The starting design was a 94-residue minibinder that laid its second and third helices against a largely helical face of its target, an ANR family transcriptional regulator from Serratia. All structures and outcomes here came from computation, and none from experiment.

The target had this sequence: MWKRAGEEKNDGGHWPELHVMSTPGERLRATLQQAAALERAGCFDDAANYWLAGLELARHGNEQHWCEVRALLCQKRSAEPRR

The binder began as: SNKEMAAGLRKELARLHAEALAELEKKAGEMSPERAAELRDTINDFHEADAAALNNIHKSGADETDDPDVQDFLELLAEDMRADFKTIKDRINQ

Structure prediction before any mutation:
């Protein structure tokens, strides 16, 4: 078992690792927010990978479709003719 | 409510889309035809993606409840939608 270094969270007690129990929805949200931030920064290859990671985390068709479309858009934008 | 939020986002998307296209048309003569076409395609691609997401929520009935997961998705969609069109506006005016 590994310990997460960024899990220092309190909730009235002192359980630094309590927030490590992130739900699948929280992981999805963080992944999509990262994908969007990378996209805005112009890091389209990395953004596409994060959208594809979101696609694997998503459990609803609406979210799966969203992630797939965004990944394709990022891949399209990363395929500029320049080297 | 989620239903009211989804309906509001549909209206905002239509407005952002129309504004971006109008702004592009005003600036198109100041850029290469290739760049103008690329920006137009991007504007329309983002609109289609966001519209499809809102349409899927409506068709599935997901917005008929106050499910917090649906609310979180609508908020993320709203943030991404607004950031996309801000980015497009910035590129048009570059």
């Amino acid at each position: 078992m590994w310990k997460r270094a960024g899990e220092e969270k309190n909730d009235g007690g002192h359980w630094p690792e309590l927030h490590v129990m992130s739900t699948p929805g929280e992981r999805l949200r963080a992944t999509l927010q990262q994908a969007a931030a990378l996209e805005r920064a112009g890091c389209f290859d990395d953004a596409a990978n994060y959208w594809l990671a979101g696609l694997e985390l998503a459990r609803h068709g609406n979210e799966q479709h969203w992630c797939e479309v965004r990944a394709l858009l990022c891949q399209k934008r990363s395929a500029e003719p320049r080297r | 409510s989620n239903k009211e939020m989804a309906a509001g986002l549909r209206k905002e998307l239509a407005r952002l889309h129309a504004e971006a296209l109008a702004e592009l048309e005003k600036k198109a003569g100041e850029m290469s035809p290739e760049r103008a076409a690329e920006l137009r395609d991007t504007i329309n691609d983002f609109h289609e993606a966001d519209a499809a997401a809102l349409n899927n929520i409506h068709k599935s009935g997901a917005d008929e409840t106050d499910d917090p997961d649906v609310q979180d998705f609508l908020e993320l969609l709203a943030e991404d939608m607004r950031a996309d069109f801000k980015t497009i506006k910035d590129r048009i005016n570059q």

In the middle of the interface, the target's W66 was surrounded by the binder's A49, D50, A53, F73, L77 and D80. The binder's D80 and D84 formed salt bridges with target R70, and its D45 formed one with target K76. Like charges also met, with binder E38 near target E80, binder D84 near target E39, and binder R91 near target R77. Each candidate was made by substitution in the best design so far, initially this one, and compared with it.

The substitution F73->A was a large predicted loss for binding. On the binder's third helix, F73 had rested against the target's N62, E63 and W66, and with alanine there the binder could not be placed reliably. A methyl group probably could not fill the space left by the ring.

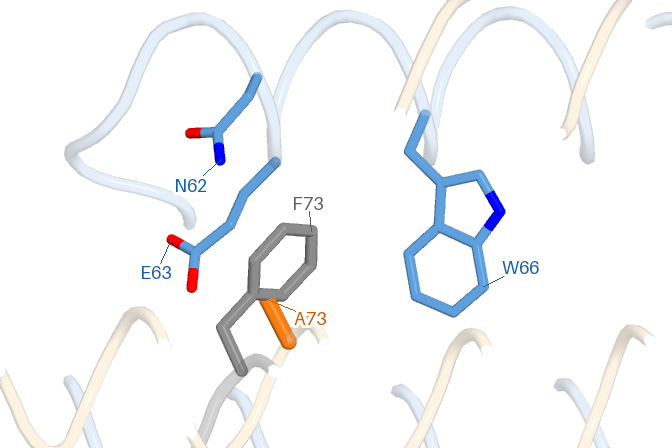
F73->A is shown beside target N62, E63 and W66, with the old side chain in gray, the new one in orange and target residues in blue. Only one of the repeated predictions is pictured each time, with dashes for its possible hydrogen bonds; a bond that most other predictions lack is treated as absent in the text.

The binder bearing D45->E and L77->Y was predicted to engage the target far less tightly than the starting design. D45, on the second helix, had touched target L73 and paired with K76, while L77, on the third, had leaned on target W66. No dependable pose emerged. Glutamate keeps the charge, so the bulkier tyrosine may have been the greater disturbance, but neither was tested alone.

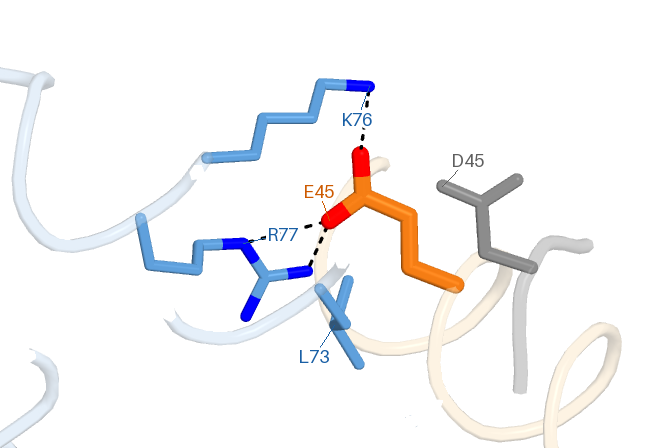
D45->E is shown with target L73, K76 and R77.

With F73->Y and D80->P applied, predicted binding was sharply reduced. Tyrosine added a hydroxyl to the ring beside target N62, E63 and W66, and proline removed the acid that had paired with target R70. The resulting complex was uncertain. Proline also lacks the backbone amide hydrogen that a helix relies on, and it may have distorted the third helix.

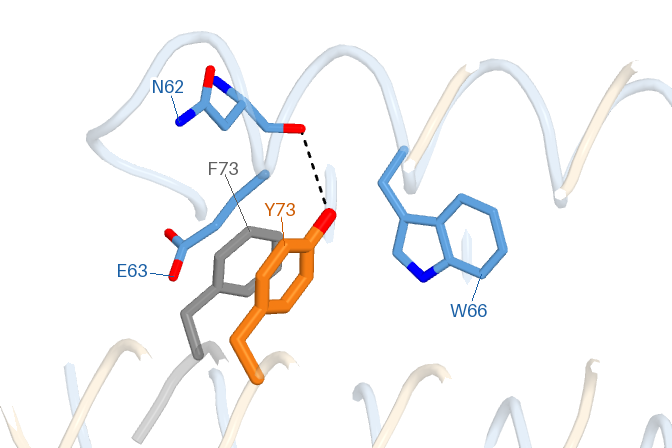
F73->Y appears beside target N62, E63 and W66.

E79->L was about neutral for computed binding. On the third helix, E79 had only grazed target Q33, and leucine found no lasting partner. Elsewhere, binder D50 stopped resting against target W66. Position 79 seemed to contribute little, and the starting design was kept.

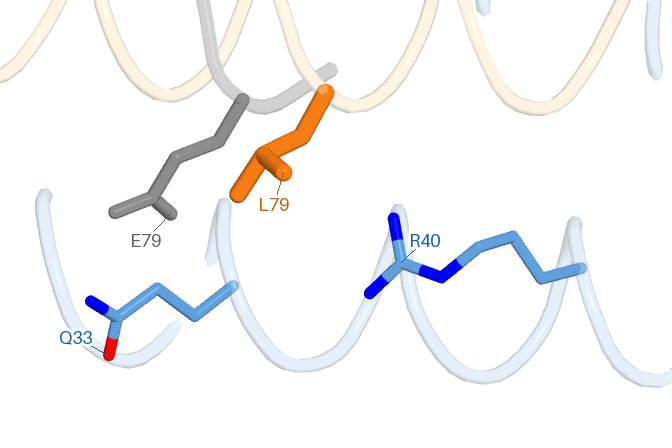
E79->L is drawn with target Q33 and R40.

The candidate carrying I57->L and D72->Y was expected to hold the target less tightly than the best design so far. I57, on the second helix, had sat against target N62, and D72, on the third, had brushed target R29. The model gave no trustworthy placement, so the contacts could not say whether the altered branching or the new ring was responsible.

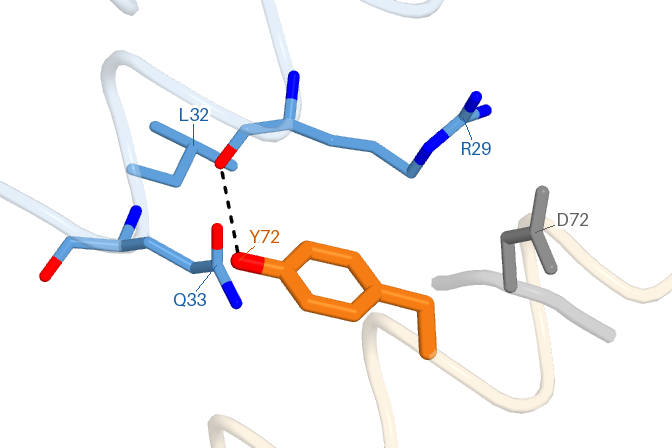
D72->Y is shown near target R29, L32 and Q33.

With D45->V and D80->W in place, modelled binding was reduced. The two aspartates had formed salt bridges with the target's K76 and R70, respectively. Neither valine nor tryptophan can supply that negative charge, which offered a plausible explanation, although the new side chains could not be located with confidence.

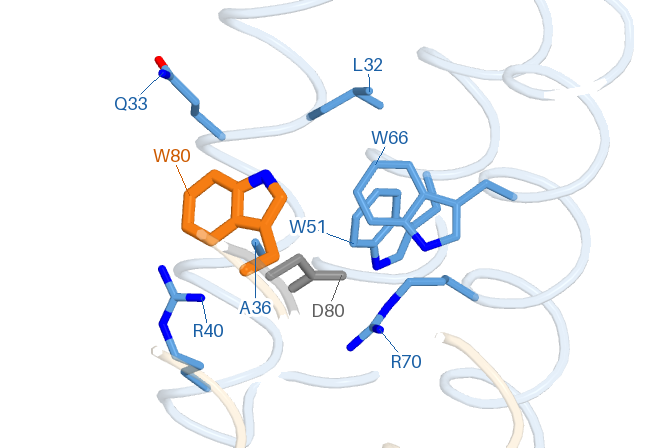
D80->W appears among target L32, Q33, A36, R40, W51, W66 and R70.

Together, E38->R and N56->H were a large predicted gain for binding. Both lay on the second helix. E38 had been close to the like-charged target E80, whereas arginine lightly touched the target's E80, P81 and R83. N56 had only skimmed target N62 and H65, whereas histidine settled against G61, N62 and H65 and hydrogen-bonded to N62.

Elsewhere, binder D80 gained a salt bridge with target R40, and binder D50 exchanged its packing against target W66 for a hydrogen bond. Relief of repulsion and a closer fit could each have helped. This candidate became the best design so far, and both substitutions were carried forward.

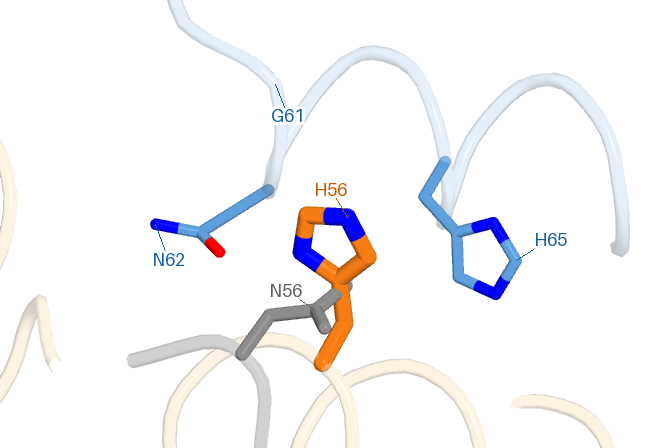
N56->H is shown with target G61, N62 and H65.

The binder that added D50->V was predicted to engage the target more tightly than that design. On the second helix, D50 had by then a hydrogen bond to target W66 and a salt bridge with target R70. Valine gave up both and lay against the tryptophan. Binder D41 gained a salt bridge with target K76, while binder E79 and D80 lost theirs with target R29 and R70. A nonpolar neighbor apparently suited the indole ring better than a charge, which is costly to shield from water. V50 was carried forward.

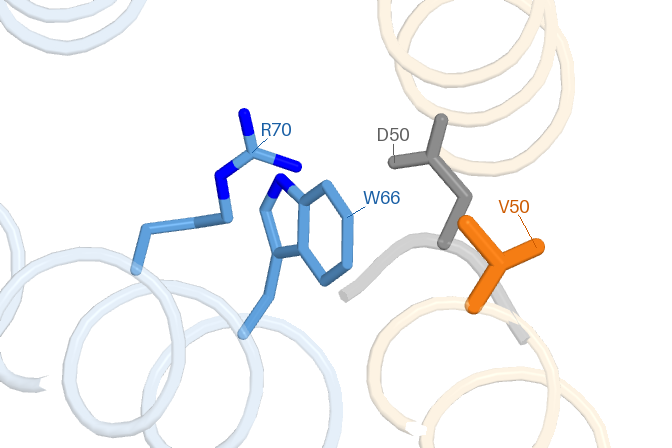
D50->V is drawn beside target W66 and R70.

With S60->A and R91->A applied, computed binding was roughly maintained. Position 60, on the second helix, just reached target N62 as either residue. R91, on the third, had grazed target F44, and alanine made no persistent contact. Both side chains seemed dispensable, even though binder T42 and D45 lost polar links to target R77. Neither substitution was kept.

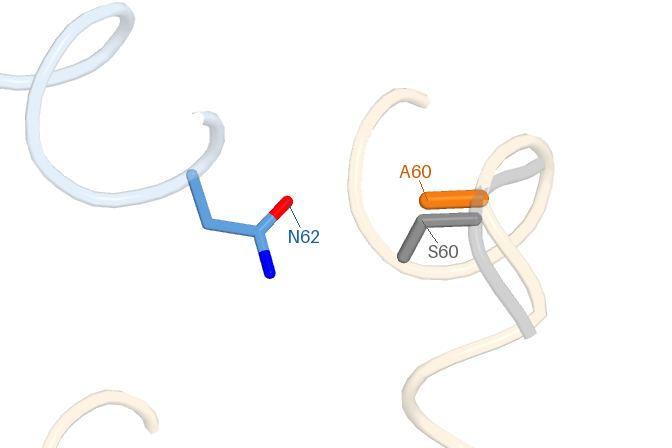
S60->A appears next to target N62.

L77->D was a large loss for predicted binding. The leucine had pressed against target W66 from the third helix, and with aspartate the model found no convincing arrangement. The likely reason was that a short, charged side chain had replaced a hydrophobic contact at the center of the interface.

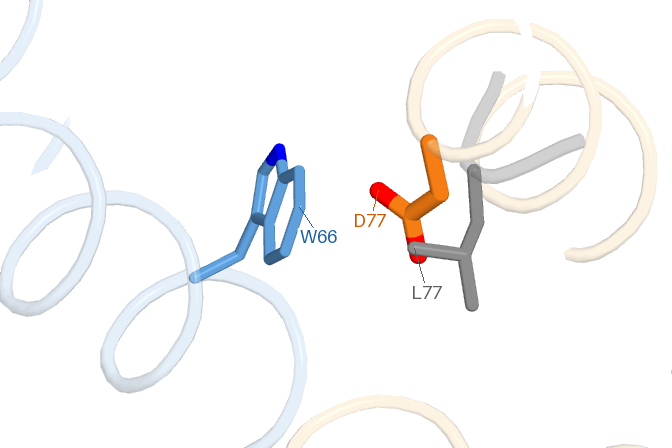
L77->D is shown beside target W66.

The candidate bearing T42->K and A53->L, both on the second helix, was modelled as engaging far less tightly than the best design so far. T42 had hydrogen-bonded to target R77. Lysine still touched that arginine but replaced the bond with a like charge. Leucine kept the alanine's contact with target W66 and also reached N62, while nearby salt bridges rearranged. Repulsion was a plausible cause, though crowding by leucine could have contributed.

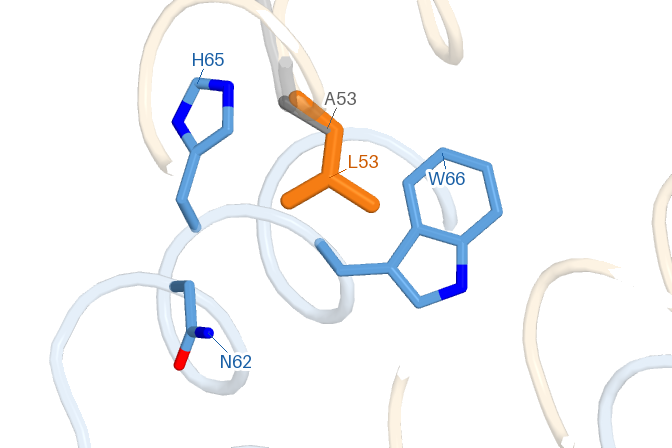
A53->L is drawn with target N62, H65 and W66.

With F73->Q and A83->Q on the third helix, expected binding was greatly reduced. Where phenylalanine had covered target N62, E63 and W66, glutamine met only E63. Position 83 stayed against target R40, and binder T42 lost its hydrogen bond to target R77. Given the earlier result with alanine alone, loss of the aromatic ring seemed the likelier cause.

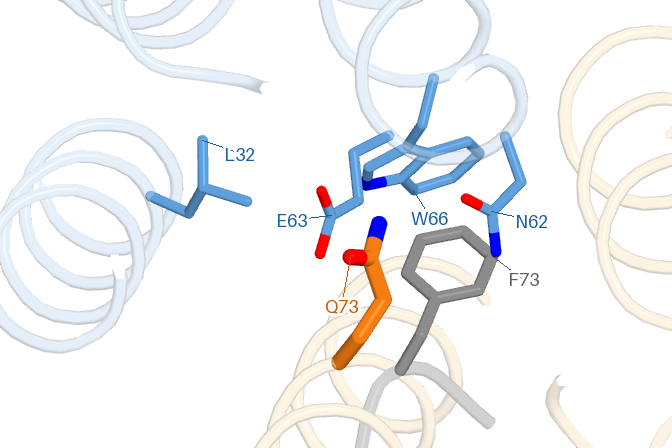
F73->Q appears with target L32, N62, E63 and W66.

The pair T42->W and D45->L was a predicted loss for binding. Tryptophan stayed against target R77 but lacked the threonine's hydrogen bond. D45 had paired with both K76 and R77 of the target, whereas leucine only brushed its L73 and K76. Despite new salt bridges from the third helix, this basic patch appeared to prefer small polar or acidic partners.

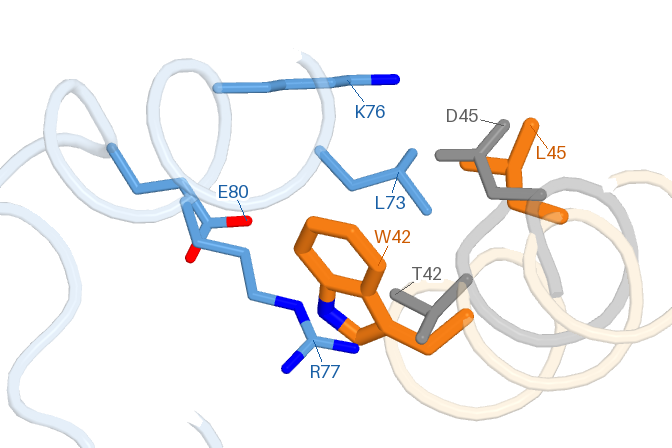
D45->L and T42->W are shown with target L73, K76, R77 and E80.

The binder with D41->M and A53->K was expected to hold the target far less tightly than the best design so far. On the second helix, D41 had paired with target K76, and A53 had sat against target W66. No reliable pose was obtained. Losing the acid may have mattered, as may placing a long, positive side chain beside the tryptophan on an already basic surface.

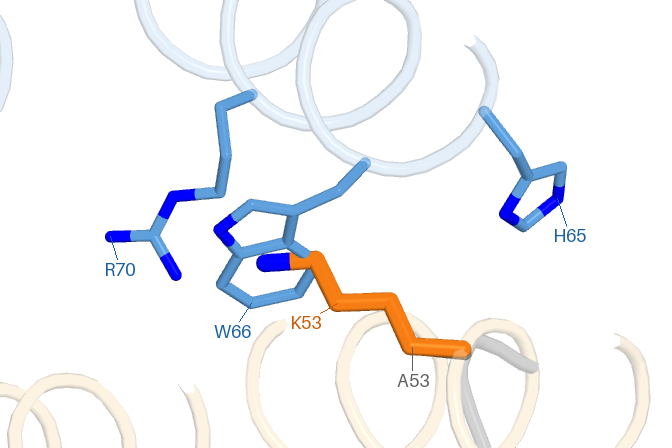
A53->K is laid onto the earlier design's pose, with target H65, W66 and R70.

With S60->G and D84->T applied, predicted binding was enhanced. Glycine dropped a faint contact with target N62. On the third helix, D84 had paired with target R70 but also sat near the acidic target E39, whereas threonine only grazed the target's R40 and R70.

Around them, binder D80 regained its salt bridge with target R70, binder F46 came against the same arginine, and binder T87 met target R40. The salt bridges from binder D41 to target K76 and from binder D45 to target R77 were lost. Removing a repelled charge may have let the neighbors settle, though the glycine's share was not isolated. Both substitutions were carried forward.

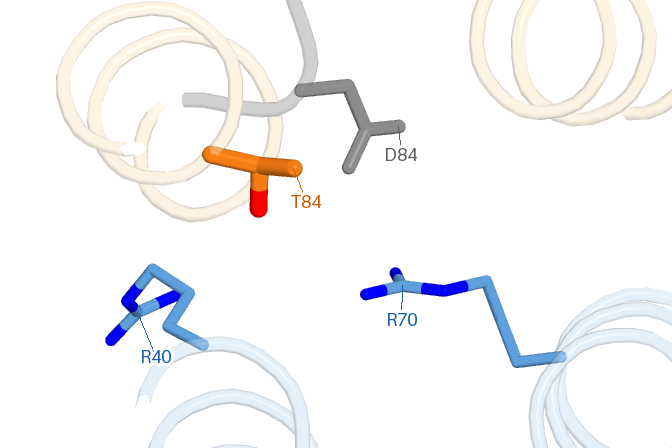
D84->T is drawn beside target R40 and R70.

A53->E with F73->W was approximately binding-neutral in the model. Glutamate remained against target W66 and hydrogen-bonded to its backbone and to target H65. Tryptophan kept the phenylalanine's partners and added target L32. Another aromatic ring thus seemed acceptable in this pairing, but the extra contacts brought no clear advantage, and the candidate was set aside.

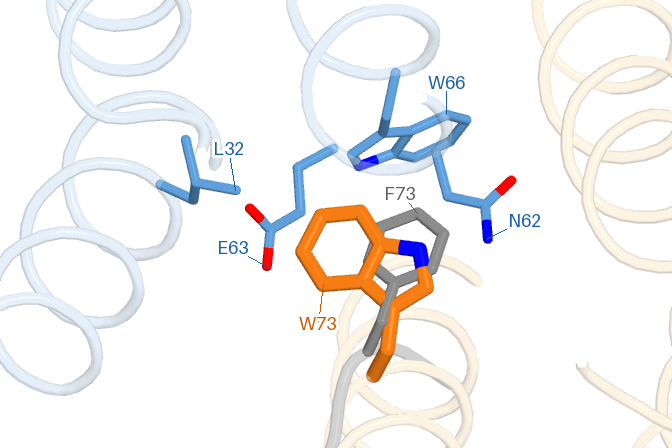
F73->W is shown among target L32, N62, E63 and W66.

The candidate carrying E48->D and A52->S was predicted to engage about as tightly as the best design so far. Both positions lay on the second helix. Neither acid at 48 made lasting contact with the target, while serine turned a light touch on target H65 into a hydrogen bond. That bond may have done little more than replace one to water. The substitutions were not kept.

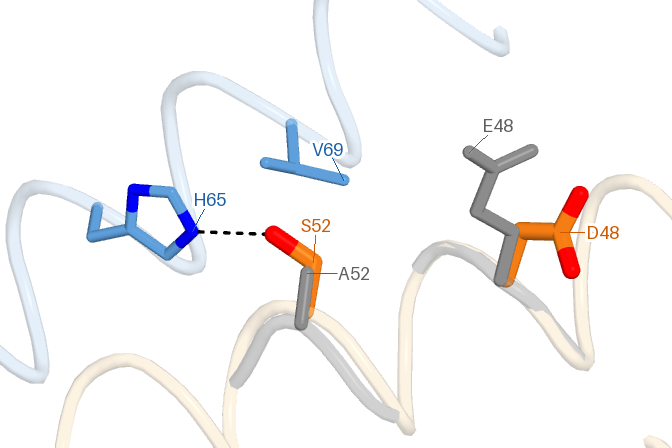
A52->S and E48->D appear with target H65 and V69.

With L77->I and D80->F in place, computed binding was strongly reduced. Isoleucine still met target W66. Phenylalanine lay against target A36, E39 and W66, but gave up the aspartate's salt bridges with R40 and R70. Farther away, binder R38 and T42 lost their hold on target R83 and R77. The missing charge probably mattered, although a cost from isoleucine's branching could not be excluded.

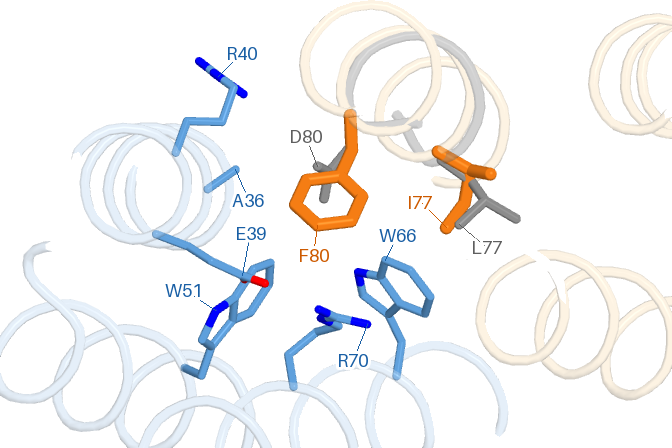
D80->F and L77->I are drawn with target A36, E39, R40, W51, W66 and R70.

The best design overall carried E38->R, D50->V, N56->H, S60->G and D84->T. It was predicted to bind far better than the start, and its interface was modelled with confidence.

Its sequence was: SNKEMAAGLRKELARLHAEALAELEKKAGEMSPERAARLRDTINDFHEAVAAALNHIHKGGADETDDPDVQDFLELLAEDMRATFKTIKDRINQ

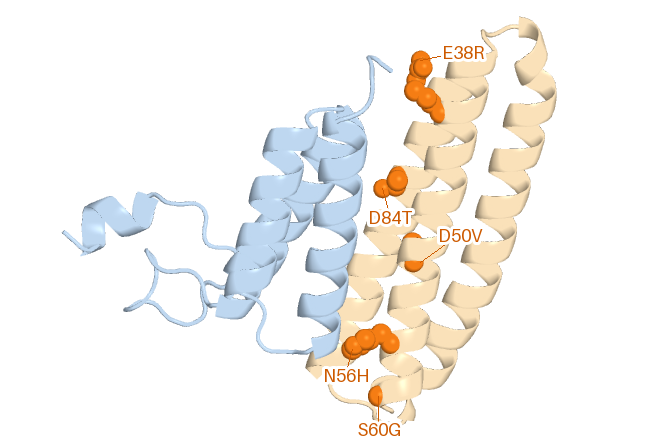
The whole final complex is shown with the target in pale blue, the binder in pale orange and the side chains that differ from the start as orange spheres.

Taken together, the predictions favored a largely nonpolar surround for the target's W66, built from the binder's V50, A53, L77 and an aromatic ring at 73. Single substitutions gave the clearest evidence here, favoring valine over aspartate at 50, phenylalanine over alanine at 73, and leucine over aspartate at 77. Size alone did not explain position 53, since glutamate was tolerated in one pairing while leucine and lysine fared badly in others.

Around that center, where the evidence came from paired substitutions, the predictions favored matching the target's charges and polar groups. Binder D80 served target R40 and R70, binder D45 served target K76, binder T42 hydrogen-bonded to target R77, and binder H56 fitted against target G61, N62 and H65. They leaned against binder acids at 38 and 84, near the target's own glutamates, and against lysine at 42, facing an arginine. They also disfavored every candidate that gave up the aspartate at binder position 45 or 80, or stripped the ring from 73.